# Side-chain swaps in a minibinder against a bacterial hydrogenase maturation protease

Target, hydrogenase maturation protease: MPKKLAVIGIGNTLRRDDGIGIVVLESLLKLYKREDIDYFNFGSASFDLLHRIKNYHNVLLIDGINAGFGVGELKINELKDIEYKLDSSFASTHEFNLKSIFEFSKKLGIKTKIYLAGIQVEDTSFGEGTSETLAQKKEDILKEIVKFIDKTFP

Starting minibinder, 94 residues: SRFERLVEEAFNDIFEAASKGEDAEESGRRLAEKYIEEVVEILGRGELDDLRDELLDLAAEKGKNEKERFAILKGIYFFMQFLIQLYDEIMARR

Modelled complex:
Amino acid sequence: MPKKLAVIGIGNTLRRDDGIGIVVLESLLKLYKREDIDYFNFGSASFDLLHRIKNYHNVLLIDGINAGFGVGELKINELKDIEYKLDSSFASTHEFNLKSIFEFSKKLGIKTKIYLAGIQVEDTSFGEGTSETLAQKKEDILKEIVKFIDKTFP
Amino acid sequence: SRFERLVEEAFNDIFEAASKGEDAEESGRRLAEKYIEEVVEILGRGELDDLRDELLDLAAEKGKNEKERFAILKGIYFFMQFLIQLYDEIMARR
Repeated sequence: MPKKLAVIGIGNTLRRDDGIGIVVLESLLKLYKREDIDYFNFGSASFDLLHRIKNYHNVLLIDGINAGFGVGELKINELKDIEYKLDSSFASTHEFNLKSIFEFSKKLGIKTKIYLAGIQVEDTSFGEGTSETLAQKKEDILKEIVKFIDKTFP
Repeated sequence: SRFERLVEEAFNDIFEAASKGEDAEESGRRLAEKYIEEVVEILGRGELDDLRDELLDLAAEKGKNEKERFAILKGIYFFMQFLIQLYDEIMARR
């Protein structure tokens, strides 16, 4: 039987802040792991992500975004509720196209509820490690994601 | 119409590539290059969403099983990804 939730980190740790989704996922595994949740590092997300998500009732994607918010600001939305923003305001920091993933999931008949925890980034140049601004906010981001998970999937 | 013919022809090529087991990223790039000039000629940037939606509707109609539908949809995904890239590159030069 599929578990209720998968938490999926997306990003590229060789591109500074673009690795934030992976960094947060790793911290969840180290500090706040739940045995009823599956955790996946999906790196540079691709179309094959859809094979993974169809096996769950709910999925939380953690990803860096360029949406004009303050750096390190976290927005958690179900994708269906931000559909009108997916191609213009909530751009992922890599080739992962959230609108396409959402539309393709519908055409595949995938019933999974897909949530996005989008984290505003600033520096996606080549290099390891997040910007100092984002690093300073990481613990608050992590706590907010844990609160969301515990409230929404008790 | 020219749009309907574009949709039909592109879908048939994507379907054929998927049926042959071609790598979707490779076939998507090749087909985006094949169609980009016609696309720029007849479609505005916002109408690329219409093209994608029509291709997705055909995939839902024509896929006989989950595996075949997935292969076709993967082909459409990469086709549209590269097509949009090429479209935006061409328009940035104009």

The site is mostly helical. Target F47, F96, F104 and L108 offer a nonpolar surface, accompanied by charged residues including D48, K54, K99, E103 and K107. In the starting design, binder helix 4 lays F70, L73, K74 and Y77 against target F47, while helix 3 sets L56 against target F104 and K107. Binder D49, D57, E66 and K74 form salt bridges with target K99, K107, K54 and D48, respectively.

All structures and binding effects described here are computed predictions, not laboratory measurements. Every swap is in the binder, and each trial is made from and compared with the best design so far.

## Trial 1: Q81V

Q81V, in helix 4, leaves predicted affinity about the same and is not kept. The glutamine only grazes target E95, so there may be little to lose by removing it. The shorter, nonpolar valine cannot be placed reliably against the target.

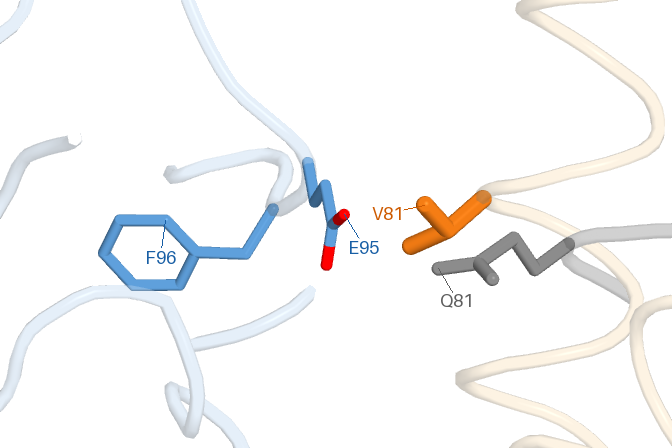
Q81V near target E95 and F96, with the old side chain in gray, the new one in orange and target residues in blue. In every panel, a dashed line is a polar contact in that particular model; the text counts only contacts that most of the models share.

## Trial 2: F70S and L73D

With F70S and L73D together in helix 4, predicted affinity decreases, and the starting design stays. Binder F70 rests on target F47, H51 and L108, and binder L73 on target F47, F104 and L108. The variant's pose is uncertain, but a small hydroxyl and a carboxylate are plausibly poor partners for this largely nonpolar surface. The effects of the two swaps cannot be separated.

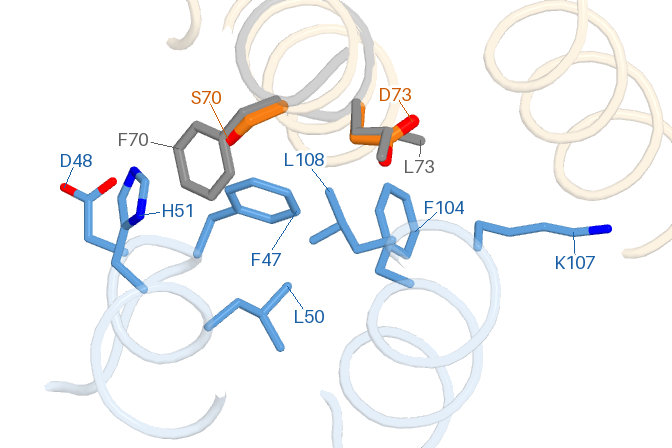
F70S and L73D laid onto the earlier design's pose, near target F47, H51, F104 and L108.

## Trial 3: Y77W

Y77W, in helix 4, greatly increases predicted affinity and is carried forward. The tyrosine contacts target F47, S100 and F104, and tryptophan keeps these while reaching S46 and N97. Its broader ring system probably fills the space more completely. Elsewhere, binder R52 and M80 gain contact with target F96, and binder L56 with target E103, although the salt bridge from binder E66 to target K54 is lost.

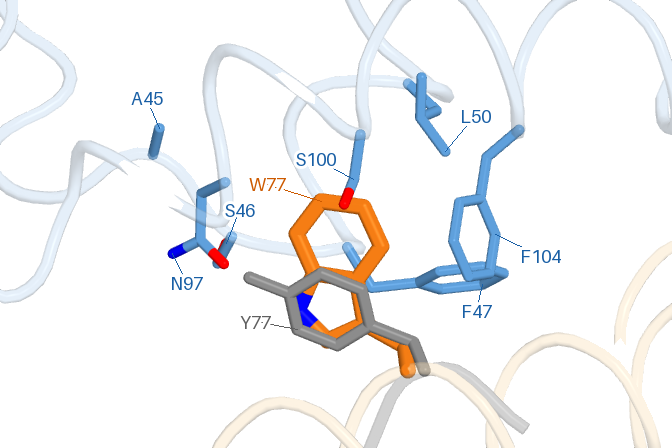
Y77W among target S46, F47, N97, S100 and F104.

## Trial 4: R52S

The variant with R52S, in helix 3, is expected to be a much weaker binder and is dropped. Arginine lies along target F96 and F104 and hydrogen bonds to S100, whereas serine only brushes F104. Serine seems too short to span the gap. The bridge from binder E66 to target K54 returns, but apparently does not compensate.

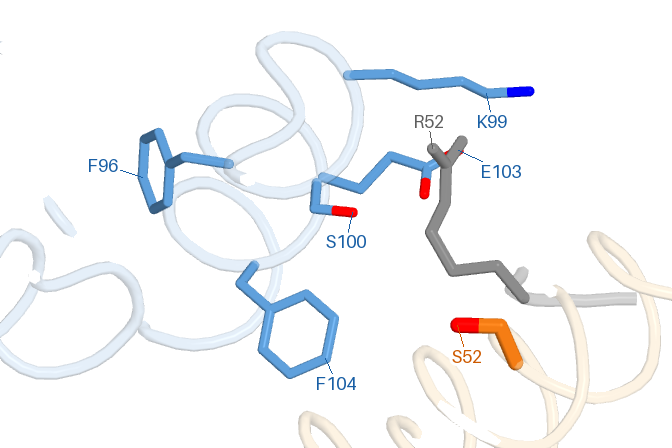
R52S beside target F96, S100, E103 and F104.

## Trial 5: W77Q

Predicted affinity decreases sharply with W77Q, so tryptophan stays. The swap removes the ring that meets target S46, F47, N97, S100 and F104. No dependable pose emerges for glutamine, but a flexible, polar amide is unlikely to replace a broad aromatic face.

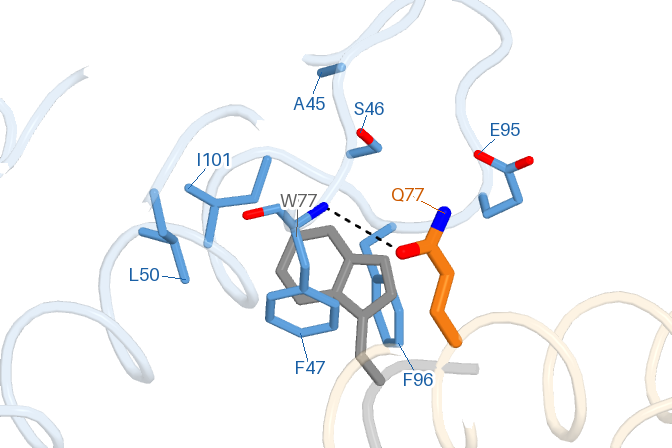
W77Q near target S46, F47, F96 and I101.

## Trial 6: W77V

W77V also brings a large decrease in predicted affinity and is set aside. The valine's contacts are uncertain. It is nonpolar but probably too small to stretch across target F47, N97 and F104 as tryptophan does, which suggests that hydrophobicity alone is insufficient here.

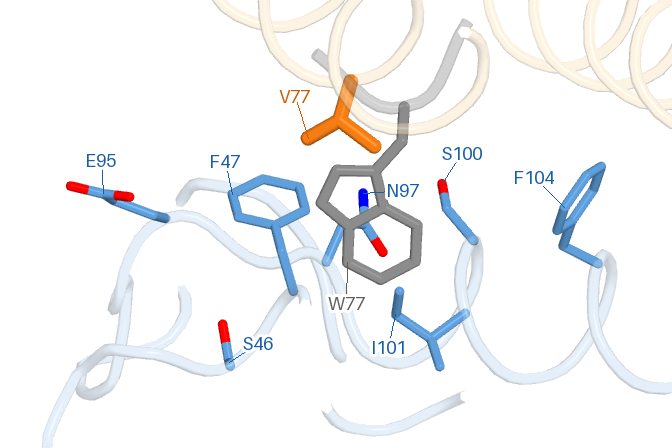
W77V with target F47, N97, S100 and F104.

## Trial 7: D53N and L73A

Combining D53N in helix 3 with L73A in helix 4 is expected to give a stronger binder, and both swaps are carried forward. The aspartate sits near the like charge of target E103, while the neutral asparagine leans on target K107. Alanine keeps the leucine's contacts with target F47, F104 and L108 but gives up K107. Among other shifts, binder R52 trades target F96 for E103, binder F70 reaches target I110, and binder E66 again pairs with target K54.

Relief of charge repulsion may contribute, as may a closer fit around the smaller side chain. Neither swap is tested alone, so the credit belongs to the pair.

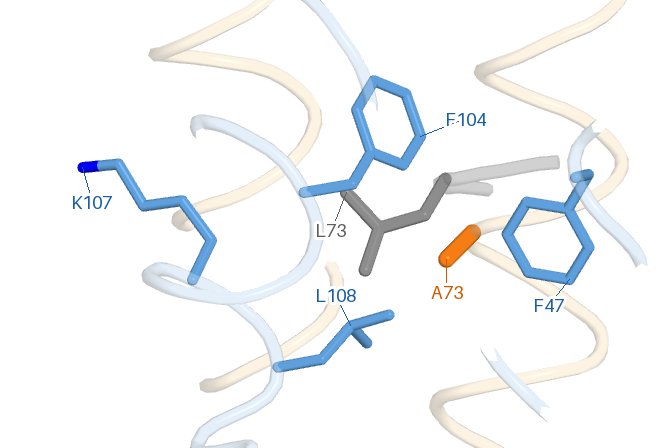
L73A facing target F47, F104, K107 and L108.

## Trial 8: F15R

Predicted affinity is essentially unchanged by F15R, in helix 1, and the swap is not retained. Neither side chain makes a lasting contact with the target, which probably explains why so large a chemical change matters so little.

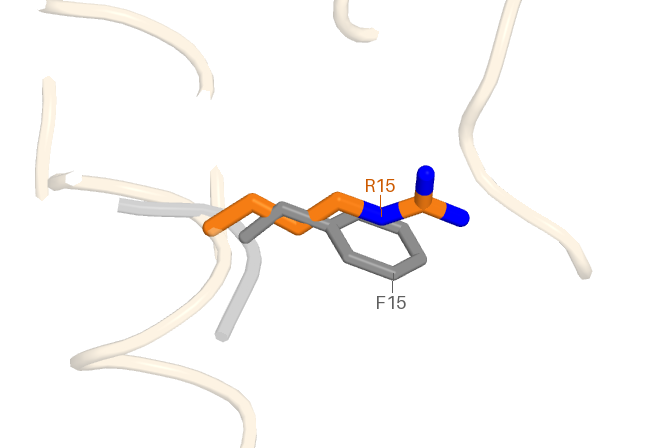
F15R, with no target residue close enough to be drawn.

## Trial 9: K74W

K74W, in helix 4, decreases predicted affinity greatly, and lysine remains. Lysine both rests against target F47 and forms a salt bridge with D48. Tryptophan preserves only the F47 contact, so the missing charge pair is a likely cause. Other losses, including binder N53 from target K107 and binder F70 from target I110, may add to the cost.

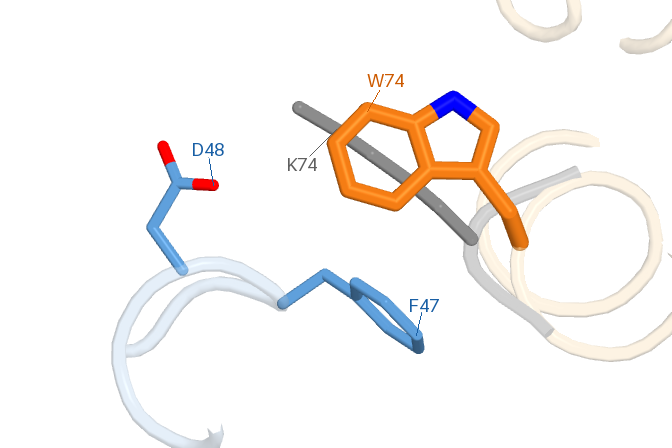
K74W beside target F47 and D48.

## Trial 10: W77V

W77V, now in the design carrying N53 and A73, is again expected to make a far weaker binder and is discarded. Here tryptophan touches target S46, F47, L50, F96, N97, S100, I101 and F104. Valine retains only F47, and the binder shifts on the target. This suggests that the large ring helps fix the pose as well as covering the surface.

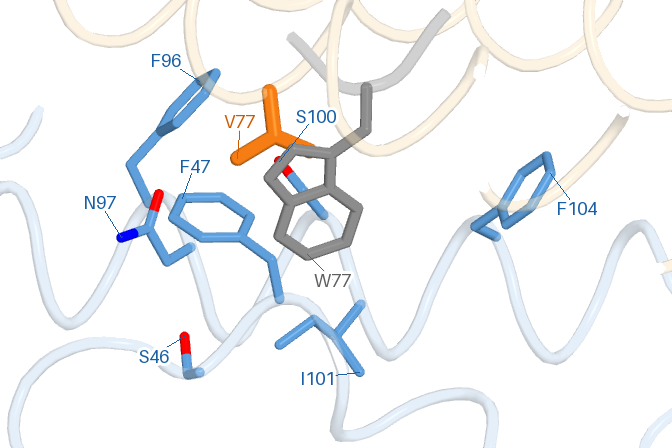
W77V among target S46, F47, F96, N97, I101 and F104.

## Trial 11: R52W

A large decrease in predicted affinity follows R52W, so arginine is retained. In this design arginine contacts target E103 and F104, and tryptophan adds F96, K99 and S100. That wider footprint does not explain the outcome. Possible causes are the removal of a positive charge near target E103 and the separation of binder N53 and A73 from target K107 and L108, respectively.

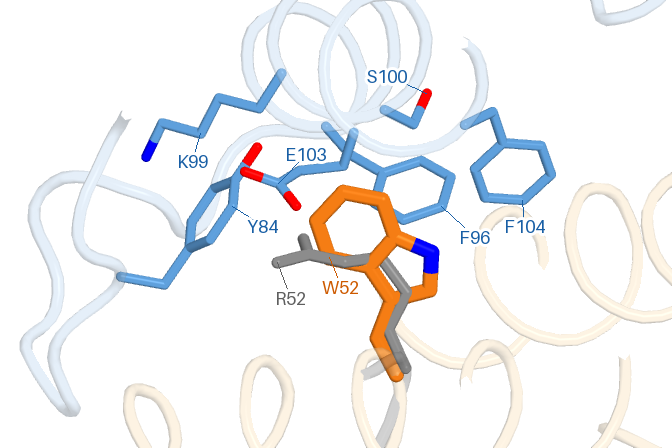
R52W with the old binder laid onto the new pose, near target F96, K99, S100, E103 and F104.

## Trial 12: W77I and Q81D

Together, W77I and Q81D decrease predicted affinity steeply, and neither is kept. Before the swaps, binder W77 spans target F47, F96, F104 and their neighbors, and binder Q81 lies on target F96. The new arrangement is too uncertain to assign contacts. Earlier trials suggest that losing tryptophan could be enough, but the aspartate's share is unknown.

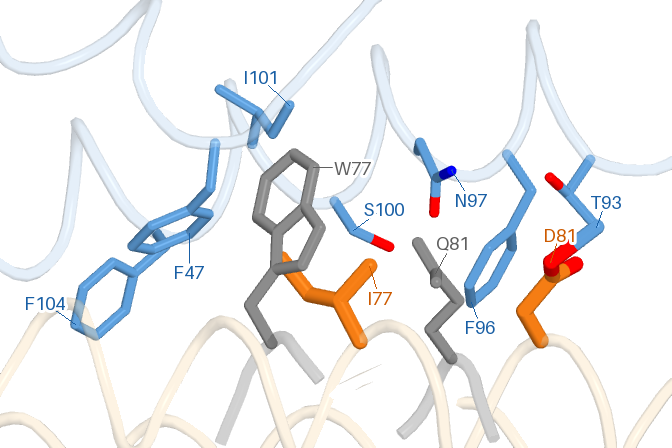
W77I and Q81D near target F47, F96, N97 and F104.

## Trial 13: Q81K

With Q81K, predicted affinity increases, and this variant becomes the best design so far. Glutamine and lysine both rest on target F96, so the contacts do not account for the gain. Lysine's longer hydrocarbon stem or its positive charge may suit the aromatic ring better.

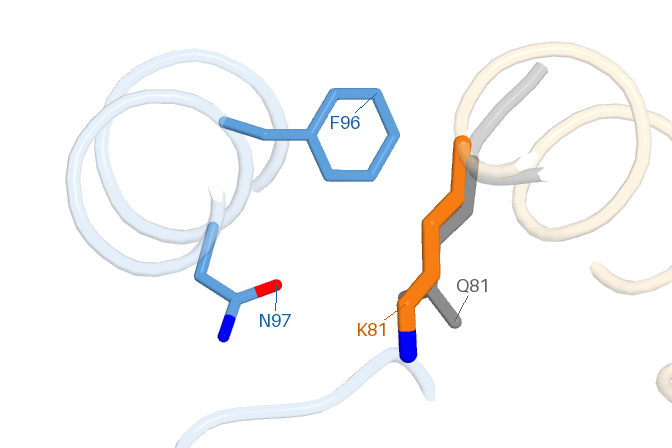
Q81K beside target F96 and N97.

## Trial 14: W77F

The W77F variant is expected to be a much weaker binder and is not taken further. Phenylalanine holds on to target F47, F96 and F104 but loses tryptophan's contacts with S46, N97, S100 and I101. Binder M80 and K81 also leave target F96. A single ring appears too small for this space, consistent with tryptophan's advantage over tyrosine.

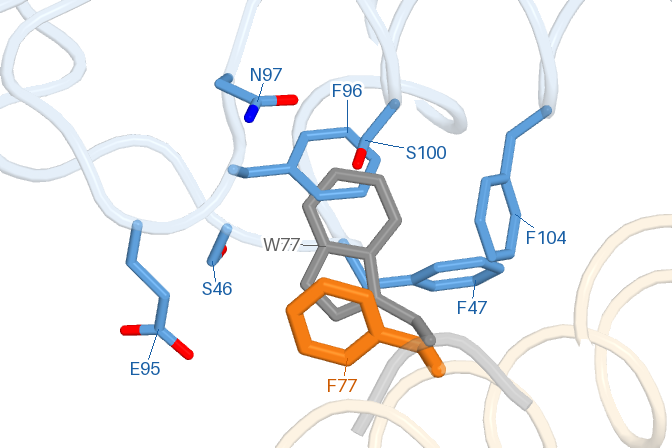
W77F among target S46, F47, F96, N97, S100 and F104.

## Trial 15: K74Y and W77F

Pairing K74Y with W77F greatly decreases predicted affinity, leaving the best design so far in place. Tyrosine keeps the lysine's contact with target F47 but cannot form its salt bridge with D48. Phenylalanine meets target E95, F96 and F104, missing much of the tryptophan's footprint, including F47. Because W77F is already costly alone, the contribution of K74Y is unclear.

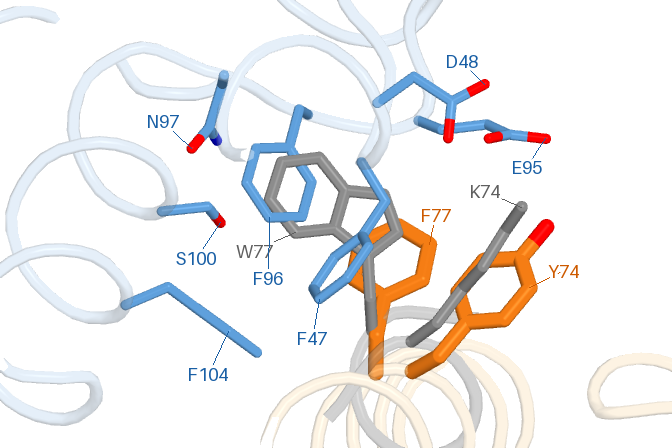
K74Y and W77F near target F47, D48, E95, F96 and F104.

## The design with D53N, L73A, Y77W and Q81K

The best design overall carries these four swaps. It is expected to be a much stronger binder than the starting design, and its interface is modelled with confidence.

Final sequence: SRFERLVEEAFNDIFEAASKGEDAEESGRRLAEKYIEEVVEILGRGELDDLRNELLDLAAEKGKNEKERFAIAKGIWFFMKFLIQLYDEIMARR

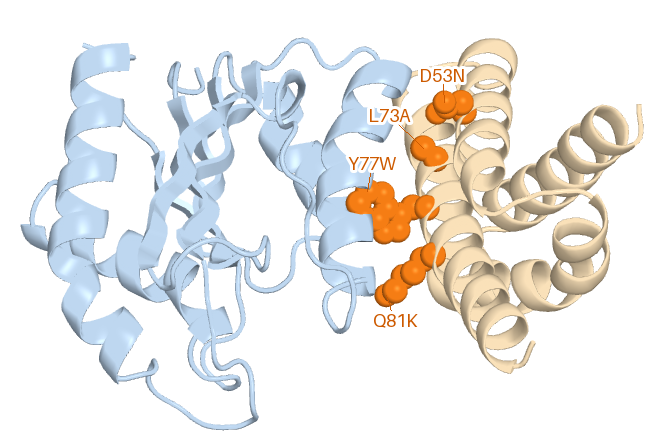
The whole final complex, with the target in pale blue, the binder in pale orange and the side chains that differ from the start as orange spheres.

## What the target wants from a binder

The predictions most consistently favor tryptophan at binder position 77, where it spans target F47, F96, F104 and adjacent residues. Tyrosine, phenylalanine, valine and glutamine all fall far short. Nonpolar binder F70 and A73 cover target F47 and L108, and making both positions polar is disfavored. Binder L56, I76, M80 and I84 complete the packing on target F104 and F96, though no trial varies them.

Around this core, the predictions favor long, positively charged binder side chains: K74 paired with target D48, R52 lying on target F104 and forming a salt bridge with E103 in the final model, and K81 on target F96. Neutral N53, in place of an acid near target E103, is favored in combination with A73. Binder D49, D57 and E66 pair with target lysines, but their importance is untested.

The swaps to avoid are those that shrink binder position 77, shorten R52 to serine, or trade the charge at 52 or 74 for aromatic bulk, even when the larger side chain touches more of the target.